# Nanobody substitutions against a dinitrogenase iron-molybdenum cofactor biosynthesis domain

The target was a bacterial dinitrogenase iron-molybdenum cofactor biosynthesis domain-containing protein.

Target sequence: MKIAVAAVGKDPISEISPRSGRSKFYLIFDDRVNLLEVLSNPFSRGGGGAGFGVAKMLADKKVDIVIGNQKGEHFEEALQARGIEYYQMTGAAKDAVALILGTEKKKEA

Starting nanobody, numbered sequentially along the chain: DVQLVESGGGSVQAGGSLRLSCAASGRTLSITVMAWFRQAPGKEREFVVAIRLSDGFTSYADSVKGRFTISVDNAKDTVYLQMNSLKPEDTAVYYCAAIDRSKRGENSWHYWGLGTQVTVSS

Co-folded model of the target and the binder:
């Protein structure tokens, strides 16, 4: 299972971006809250279709869940079309992942 | 099925406090996270805070950090939101939401309450 977080920075403690389809980075975690990969968003700089492009990029990375703040109608639709779950949250990226994954975080702090 | 019922909303002057409750009932064994969201008129619904029920781990929106505290009473399947130092911009309908680990395929939180109104007057 892979979880991507739309984030303002590259570190696991980075804040979740205000707009998930146009964030600068996507941090991909495994189901143990290990950071597997940091993706720079090629669609953050402009151009139409950002939500569709991001959804395809994350699907190509086999992402199962996206965590972000405001997602916009097109990004939500594109994720749903690919069977990618979306959860609205804010805060630090790794904390949001831990919250979604249930008990995996209980031993670390 | 799970039902979420909010209570404790009302009107208060700026600087005041309110305590919201959200009681979960029904098949609650697979509920892992509960949260508060809020929506002001004409605005998008926004995340406020979430808590993991198993150990009390929390994440807060920056706009409420230090003023709002979430807590849980596991014996009652109830979460509370203590709201202190309230501001007019905190005026909104507050919604309780929950994640059911057994549900998949949705692009959102799995259960929602009907909301409780909070009004903060200047």
């Amino acid at each position: 299972m892979k979880i991507a977080v739309a984030a303002v920075g590259k570190d696991p403690i980075s804040e979740i971006s205000p707009r998930s389809g146009r964030s600068k980075f996507y941090l991909i975690f495994d189901d143990r809250v290990n950071l597997l990969e940091v993706l720079s968003n090629p669609f953050s700089r402009g151009g139409g279709g950002a939500g569709f492009g991001v959804a395809k990029m994350l699907a190509d990375k086999k992402v199962d869940i996206v965590i972000g703040n405001q997602k916009g109608e097109h990004f939500e639709e594109a994720l749903q079309a690919r069977g990618i779950e979306y959860y609205q949250m804010t805060g630090a990226a790794k904390d949001a992942v831990a919250l979604i994954l249930g008990t995996e975080k209980k031993k670390e702090a | 099925d799970v039902q979420l019922v909010e209570s404790g909303g009302g009107s208060v002057q700026a600087g005041g406090s309110l305590r919201l409750s959200c009681a979960a009932s029904g098949r609650t064994l697979s509920i892992t996270v509960m949260a508060w969201f809020r929506q002001a008129p004409g605005k998008e619904r926004e995340f406020v805070v979430a808590i993991r029920l198993s150990d009390g781990f929390t994440s807060y929106a920056d706009s409420v950090k230090g003023r709002f505290t979430i807590s849980v009473d596991n014996a009652k399947d109830t979460v509370y939101l203590q709201m202190n130092s309230l501001k007019p911009e905190d005026t909104a309908v507050y919604y309780c939401a929950a994640i059911d680990r057994s549900k998949r395929g949705e692009n959102s939180w799995h259960y929602w309450g009907l909301g409780t109104q909070v009004t903060v007057s200047s």

All structures were computer models, and the effects on binding were predicted by scoring their interfaces rather than measured.

## Step 1: R52->Y

The nanobody's R52, in CDR2, hydrogen-bonded to the backbone of target A98 and lay against G102. With tyrosine there, predicted affinity fell sharply, and the complex could not be modelled with confidence. A rigid ring may have fitted poorly where a long, flexible side chain had reached the target backbone.

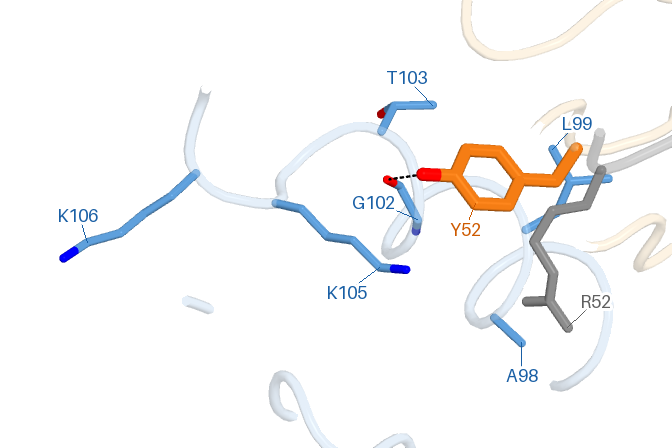
R52->Y near target A98, L99 and G102, with the old side chain gray, the new one orange and target residues blue. Only one of the repeated predictions is pictured each time, with dashes for its possible hydrogen bonds; the text counts only contacts that most of the models share.

## Step 2: E106->K

In CDR3, E106 only grazed target E85. Reversing its charge left predicted affinity about the same, and the change was not kept. The lysine found no lasting partner, suggesting that this side chain contributed little.

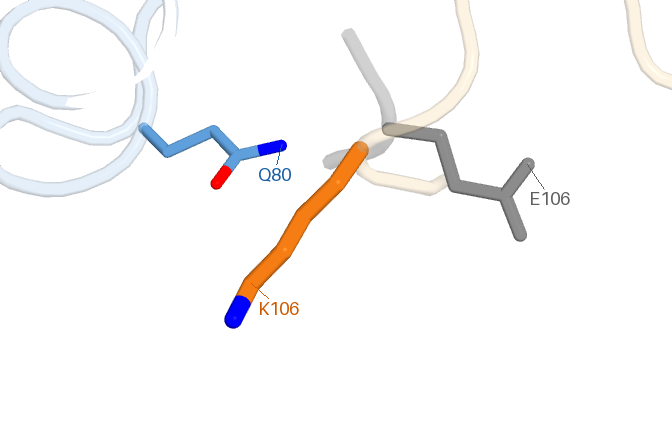
E106->K, shown with target Q80.

## Step 3: R52->H and S59->W

Both CDR2 residues hydrogen-bonded to the target backbone, R52 at A98 and S59 at T90. The double variant was far inferior by the score. H52 stayed against target G102 and bonded to the T103 backbone instead, while W59 kept the T90 bond and packed along target T90, G91, A92 and D95. The extra contact evidently did not compensate, though either substitution could have caused the loss.

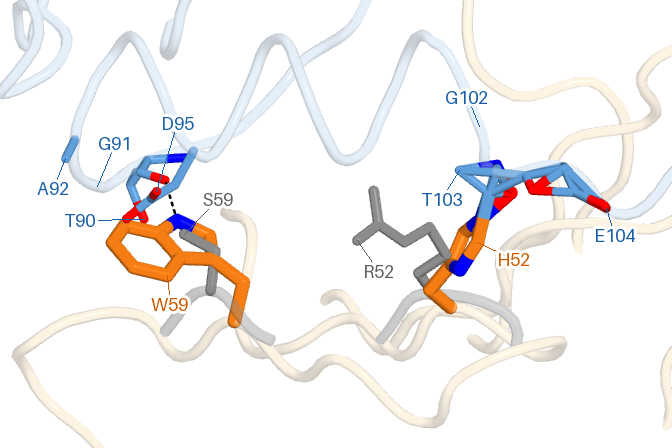
S59->W and R52->H, with target T90, G91, D95, G102 and T103.

## Step 4: V33->W

V33, in CDR1, lightly touched target L99. Tryptophan here was expected to reduce affinity greatly, and no reliable binding arrangement emerged. There was probably too little room for an indole beside the target helix carrying L99.

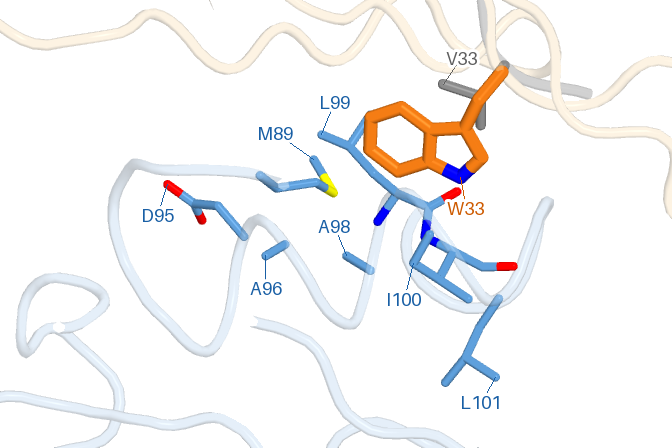
V33->W laid onto the earlier design's pose, near target M89, L99 and I100.

## Step 5: F57->D and R104->H

F57 in CDR2 rested on target D95 and L99, and R104 in CDR3 formed a salt bridge with target E85. Replacing both lowered predicted affinity. D57 barely reached L99, and H104 barely reached E85. Aspartate offered little nonpolar surface and histidine was short and mostly uncharged, so both could have contributed.

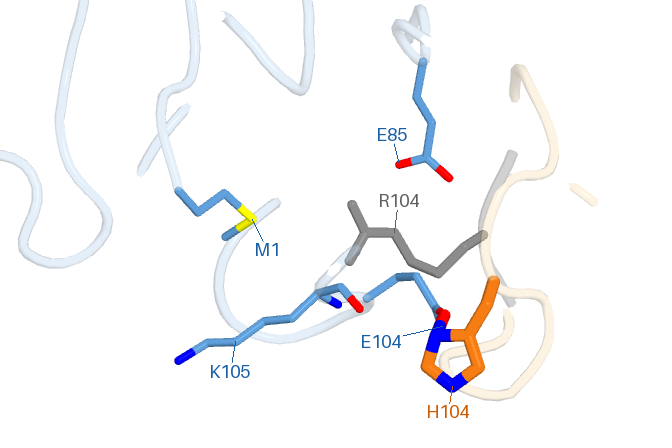
R104->H, with target M1, E85, E104 and K105.

## Step 6: I31->Y and S102->D

Neither I31 in CDR1 nor S102 in CDR3 had a persistent contact with the target. The pair proved superior by the score and entered the working design.

Y31 still had no steady partner, and D102 only brushed target K105. Elsewhere, the nanobody's F57, I99 and R101 gained packing on target A98, T103 and E104 respectively, while R52 left G102 and S59 lost its bond to T90. The loops may have settled differently, but the contacts did not explain the gain or assign it to either substitution.

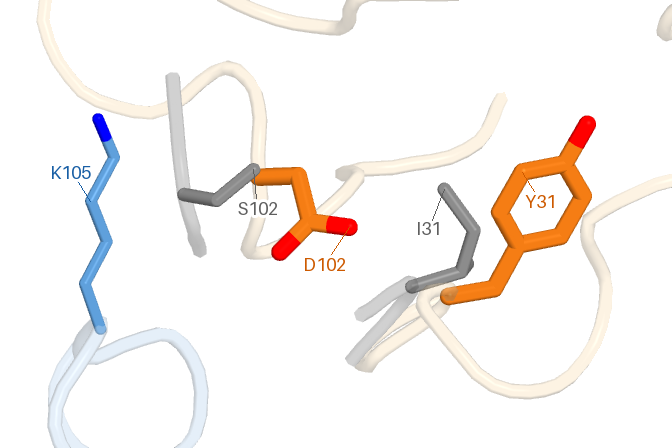
I31->Y and S102->D, with target K105.

## Step 7: R52->N and F57->E

R52 still bonded to the backbone of target A98, and F57 now covered target D95, A98 and L99. Predicted affinity dropped steeply when both were replaced. N52 bonded to the L99 backbone, and E57 hardly touched L99. The nanobody's S59 regained its bond to T90, but framework residues E44 and R45 lost their hold on target Q70, and E44 its salt bridge to R19. Trading a ring for an acid near target D95 was a plausible cause, although not separable from the loss of arginine.

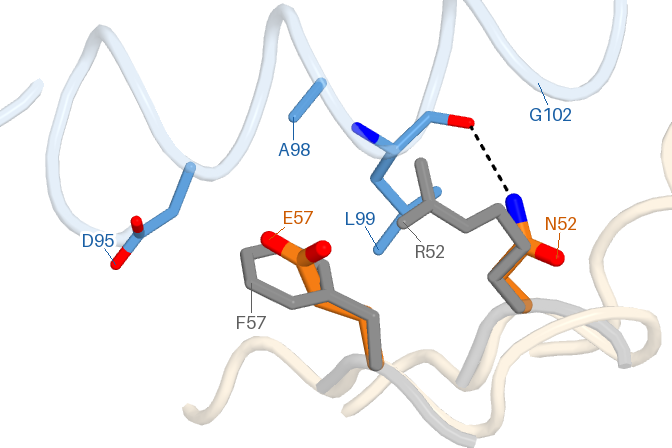
F57->E and R52->N, with target D95, A98, L99 and G102.

## Step 8: R52->K and I99->G

Here R52, with its bond to target A98, was changed together with CDR3's I99, which packed on target Y87 and T103. The variant was far inferior to the working design by the score, and its placement was uncertain. Glycine removed a hydrophobic side chain and may have loosened CDR3, while lysine kept the charge without arginine's broad hydrogen-bonding group.

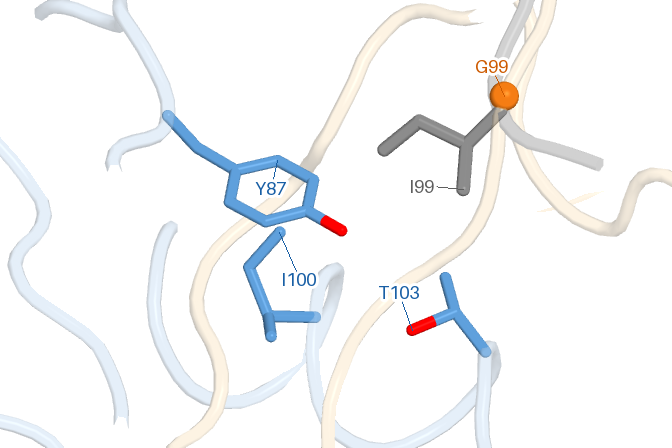
I99->G laid onto the earlier design's pose, with target Y87, I100 and T103.

## Step 9: V33->F and R104->Y

V33 packed on target L99. R104 was by now well connected, with a salt bridge to target E85, hydrogen bonds to Y87 and T103, and a backbone bond to K105. The two aromatics were expected to reduce affinity severely, and modelling gave no trustworthy complex. Phenylalanine may have crowded position 33 as tryptophan seemed to, and tyrosine could not supply a salt bridge.

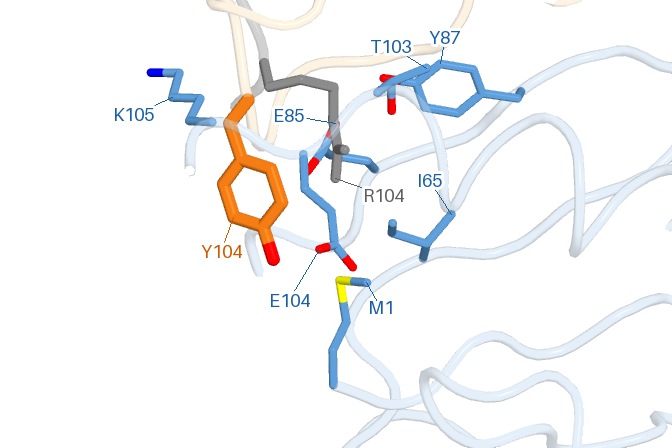
R104->Y laid onto the earlier design's pose, with target E85, Y87, T103 and K105.

## Step 10: T32->R and R52->V

T32 in CDR1 lay against target T103, while R52 bonded to the A98 backbone. Predicted affinity fell a long way with this pair. R32 kept the T103 contact, and V52 packed on target L99 and G102 without a hydrogen bond. The nanobody's V33 and A50 gained packing, but R101 lost target E104 and K105, and R104 lost its bond to Y87. New packing apparently could not offset these losses, whichever substitution caused them.

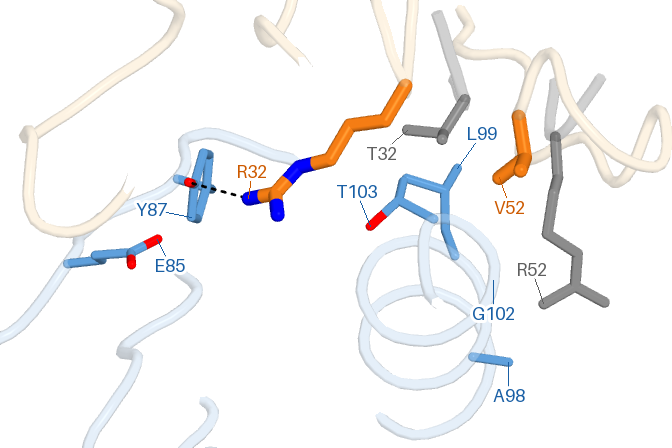
T32->R and R52->V, with target A98, L99, G102 and T103.

## Step 11: T58->S and S108->D

T58 in CDR2 had no stable target contact, and S108 in CDR3 only skimmed target Y86 and Y87. Together the substitutions were expected to enhance affinity, and both were carried forward.

S58 stayed out of contact, and R104 lost its packing on target T103. D108 made a backbone-to-backbone hydrogen bond with target Y86, in a strand. Since that bond used the main chain, aspartate may have helped by shaping the loop, although a contribution from S58 could not be excluded.

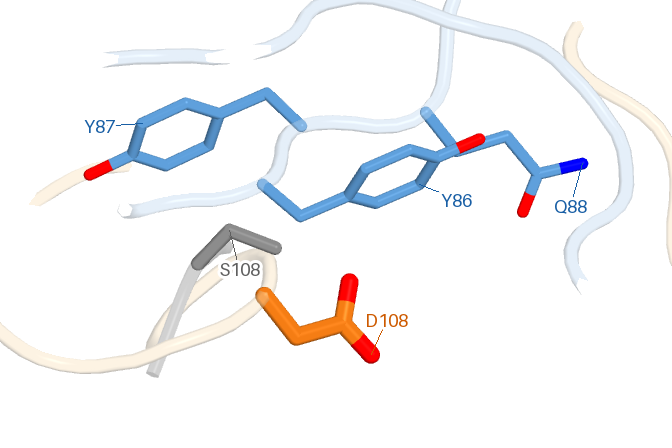
S108->D beside target Y86, Y87 and Q88.

## Step 12: V33->T

V33 was now in marginal contact with target L99 and T103. With threonine in its place, predicted affinity rose, and this became the working design.

T33 both packed on target L99 and hydrogen-bonded to its backbone. The nanobody's I99 gained contact with target I100, while R52 and N107 lost their bonds to the backbones of target A98 and Y86. Threonine kept valine's small, branched shape and added a hydroxyl, which probably suited a tight site beside an accessible backbone group.

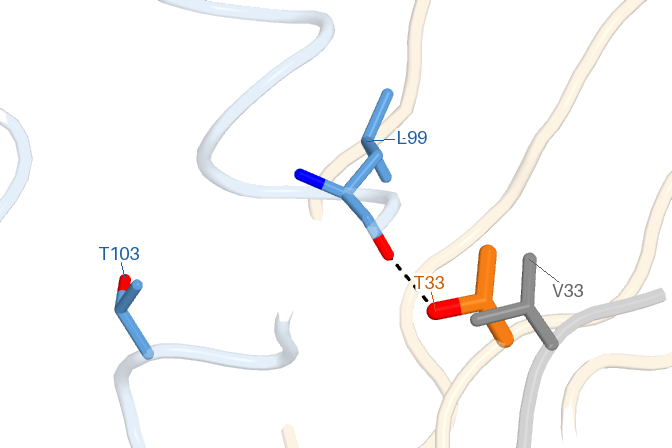
V33->T, with target L99 and T103.

## Step 13: S54->R and G105->S

S54 in CDR2 just reached target E104, and G105 in CDR3 used its backbone to bond to target E85. The outcome was a large fall in predicted affinity, with no dependable pose. The loop may have needed glycine's conformational freedom, or arginine may have been too bulky; the pair left this unresolved.

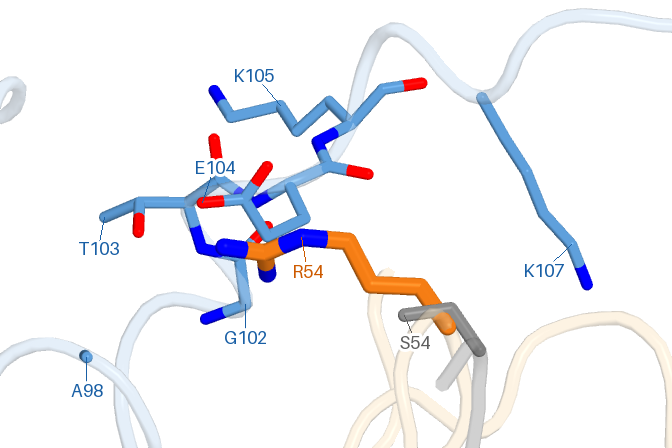
S54->R laid onto the earlier design's pose, with target G102, T103, E104 and K105.

## Step 14: R52->K and D108->S

At this point R52 packed on target G102, and D108 paired its backbone with target Y86. By the score, the variant was inferior. K52 kept the G102 contact, and S108 bonded to the Y86 backbone and packed on Y87, but the nanobody's N107 came off target Q80. A small shift in CDR3 was one possible reason, and the loss of arginine another.

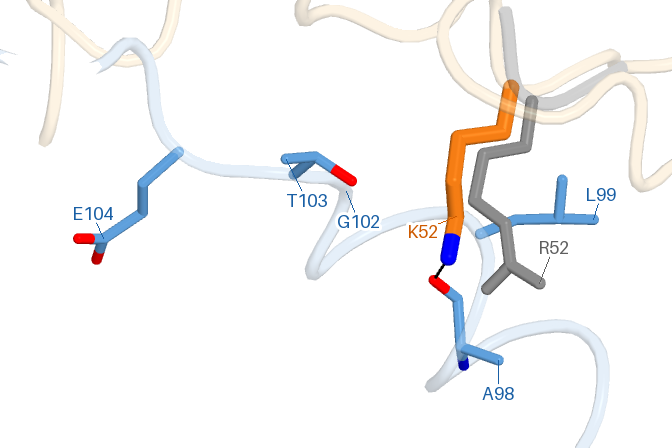
R52->K, with target A98, L99 and G102.

## Step 15: F57->Y

F57 lay on target D95 and L99. Adding a hydroxyl to its ring was expected to reduce affinity, and phenylalanine stayed. Y57 kept both contacts and hydrogen-bonded to D95, but framework E44 lost its salt bridge to target R19. Accommodating the hydroxyl may have nudged the whole nanobody, costing more than the new bond returned.

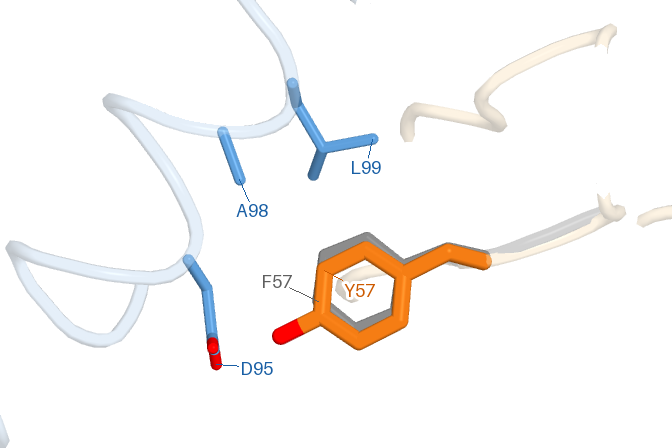
F57->Y, with target D95, A98 and L99.

## Step 16: F57->I and W109->F

F57 covered target D95 and L99, while W109 in CDR3 packed on target M89 and I100 and bonded to the Q88 backbone. Predicted affinity fell heavily, and the variant could not be placed with confidence. Both replacements were hydrophobic but smaller, and phenylalanine lacked the indole NH, so shape and hydrogen bonding may both have suffered.

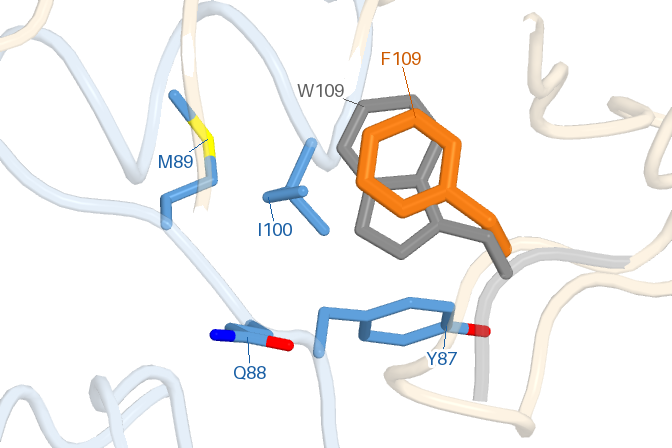
W109->F laid onto the earlier design's pose, with target Y87, Q88, M89 and I100.

## Step 17: T33->V and D108->G

T33 packed on and bonded to target L99, and D108 held the backbone of target Y86. This pair came out inferior by the score. G108 kept the Y86 bond, but V33 scarcely touched L99. The nanobody's R52 and N107 recovered their bonds to target A98 and Y86, while I99 lost target I100 and N107 lost Q80. This largely undid step 12, consistent with a useful threonine hydroxyl, though glycine may have added to the cost.

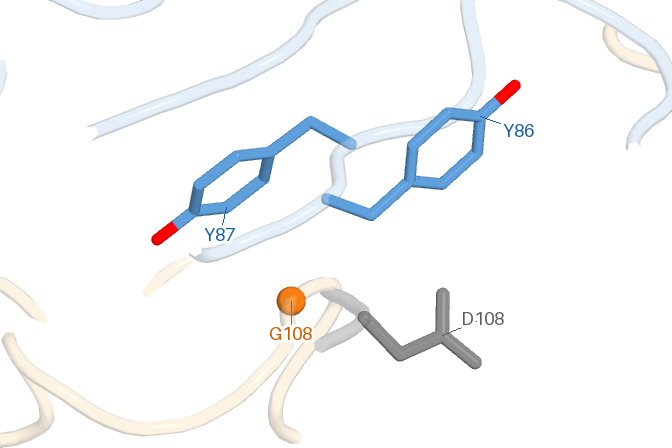
D108->G, with target Y86 and Y87.

## Step 18: I99->F and D108->G

The nanobody's I99 packed on target Y87 and I100, and D108 again paired with Y86. Predicted affinity declined with this combination. F99 and G108 preserved those contacts, and R52 and N107 regained their backbone bonds, but N107 again left target Q80. That loss accompanied every replacement of D108, hinting that aspartate helped position the loop, although it was never changed alone.

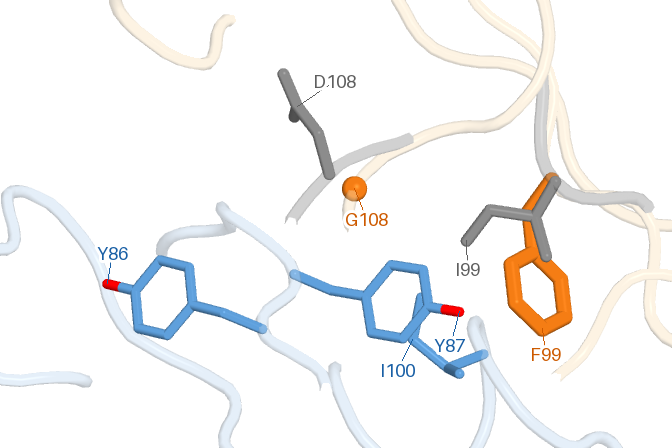
I99->F and D108->G, with target Y86, Y87 and I100.

## The final design

The working design from step 12 was the best overall and far superior to the start by the score, with a confidently modelled interface. It carried I31->Y, V33->T, T58->S, S102->D and S108->D.

Final sequence: DVQLVESGGGSVQAGGSLRLSCAASGRTLSYTTMAWFRQAPGKEREFVVAIRLSDGFSSYADSVKGRFTISVDNAKDTVYLQMNSLKPEDTAVYYCAAIDRDKRGENDWHYWGLGTQVTVSS

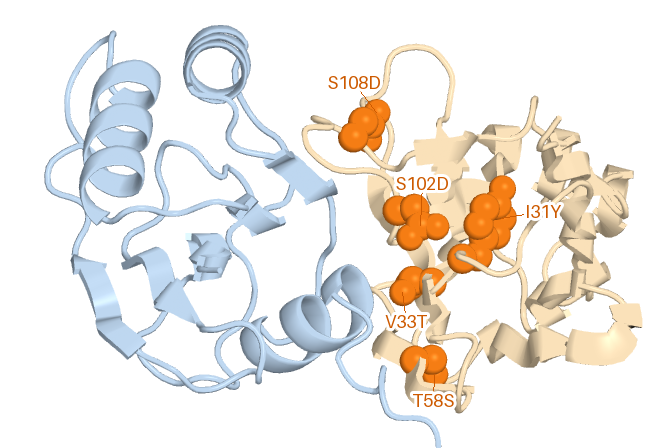
The final complex, with the target pale blue, the nanobody pale orange and the side chains that differ from the start as orange spheres.

## What the predictions favored for this target

Much of the interface ran along target residues E85 to T90. The predictions favored a CDR3 that paired its backbone with Y86 through E106 and D108, with R104 and G105 engaging E85, I99 and H110 on Y87, and W109 bonding to Q88 and covering M89 and I100. Support for individual side chains here came from paired substitutions and was tentative, while position 106 tolerated charge reversal. Framework residues F37, E44, R45 and F47 extended the interface over target Q88, R19, Q70, M89 and T90, but were never varied.

Against the target helix around L99, the predictions favored a small, branched hydrogen-bond donor at nanobody position 33, phenylalanine at 57 and arginine at 52. Every variant replacing R52 was inferior by the score, though only tyrosine was tried alone and the bond to A98 proved dispensable.

The clearest things to avoid were aromatic bulk at 33 and tyrosine at 52 or 57. Paired changes also argued against acids at 57, glycine at 99, and giving up R104, D108 or W109. An added hydrogen bond or extra packing did not by itself raise predicted affinity, so the whole interface mattered after each substitution.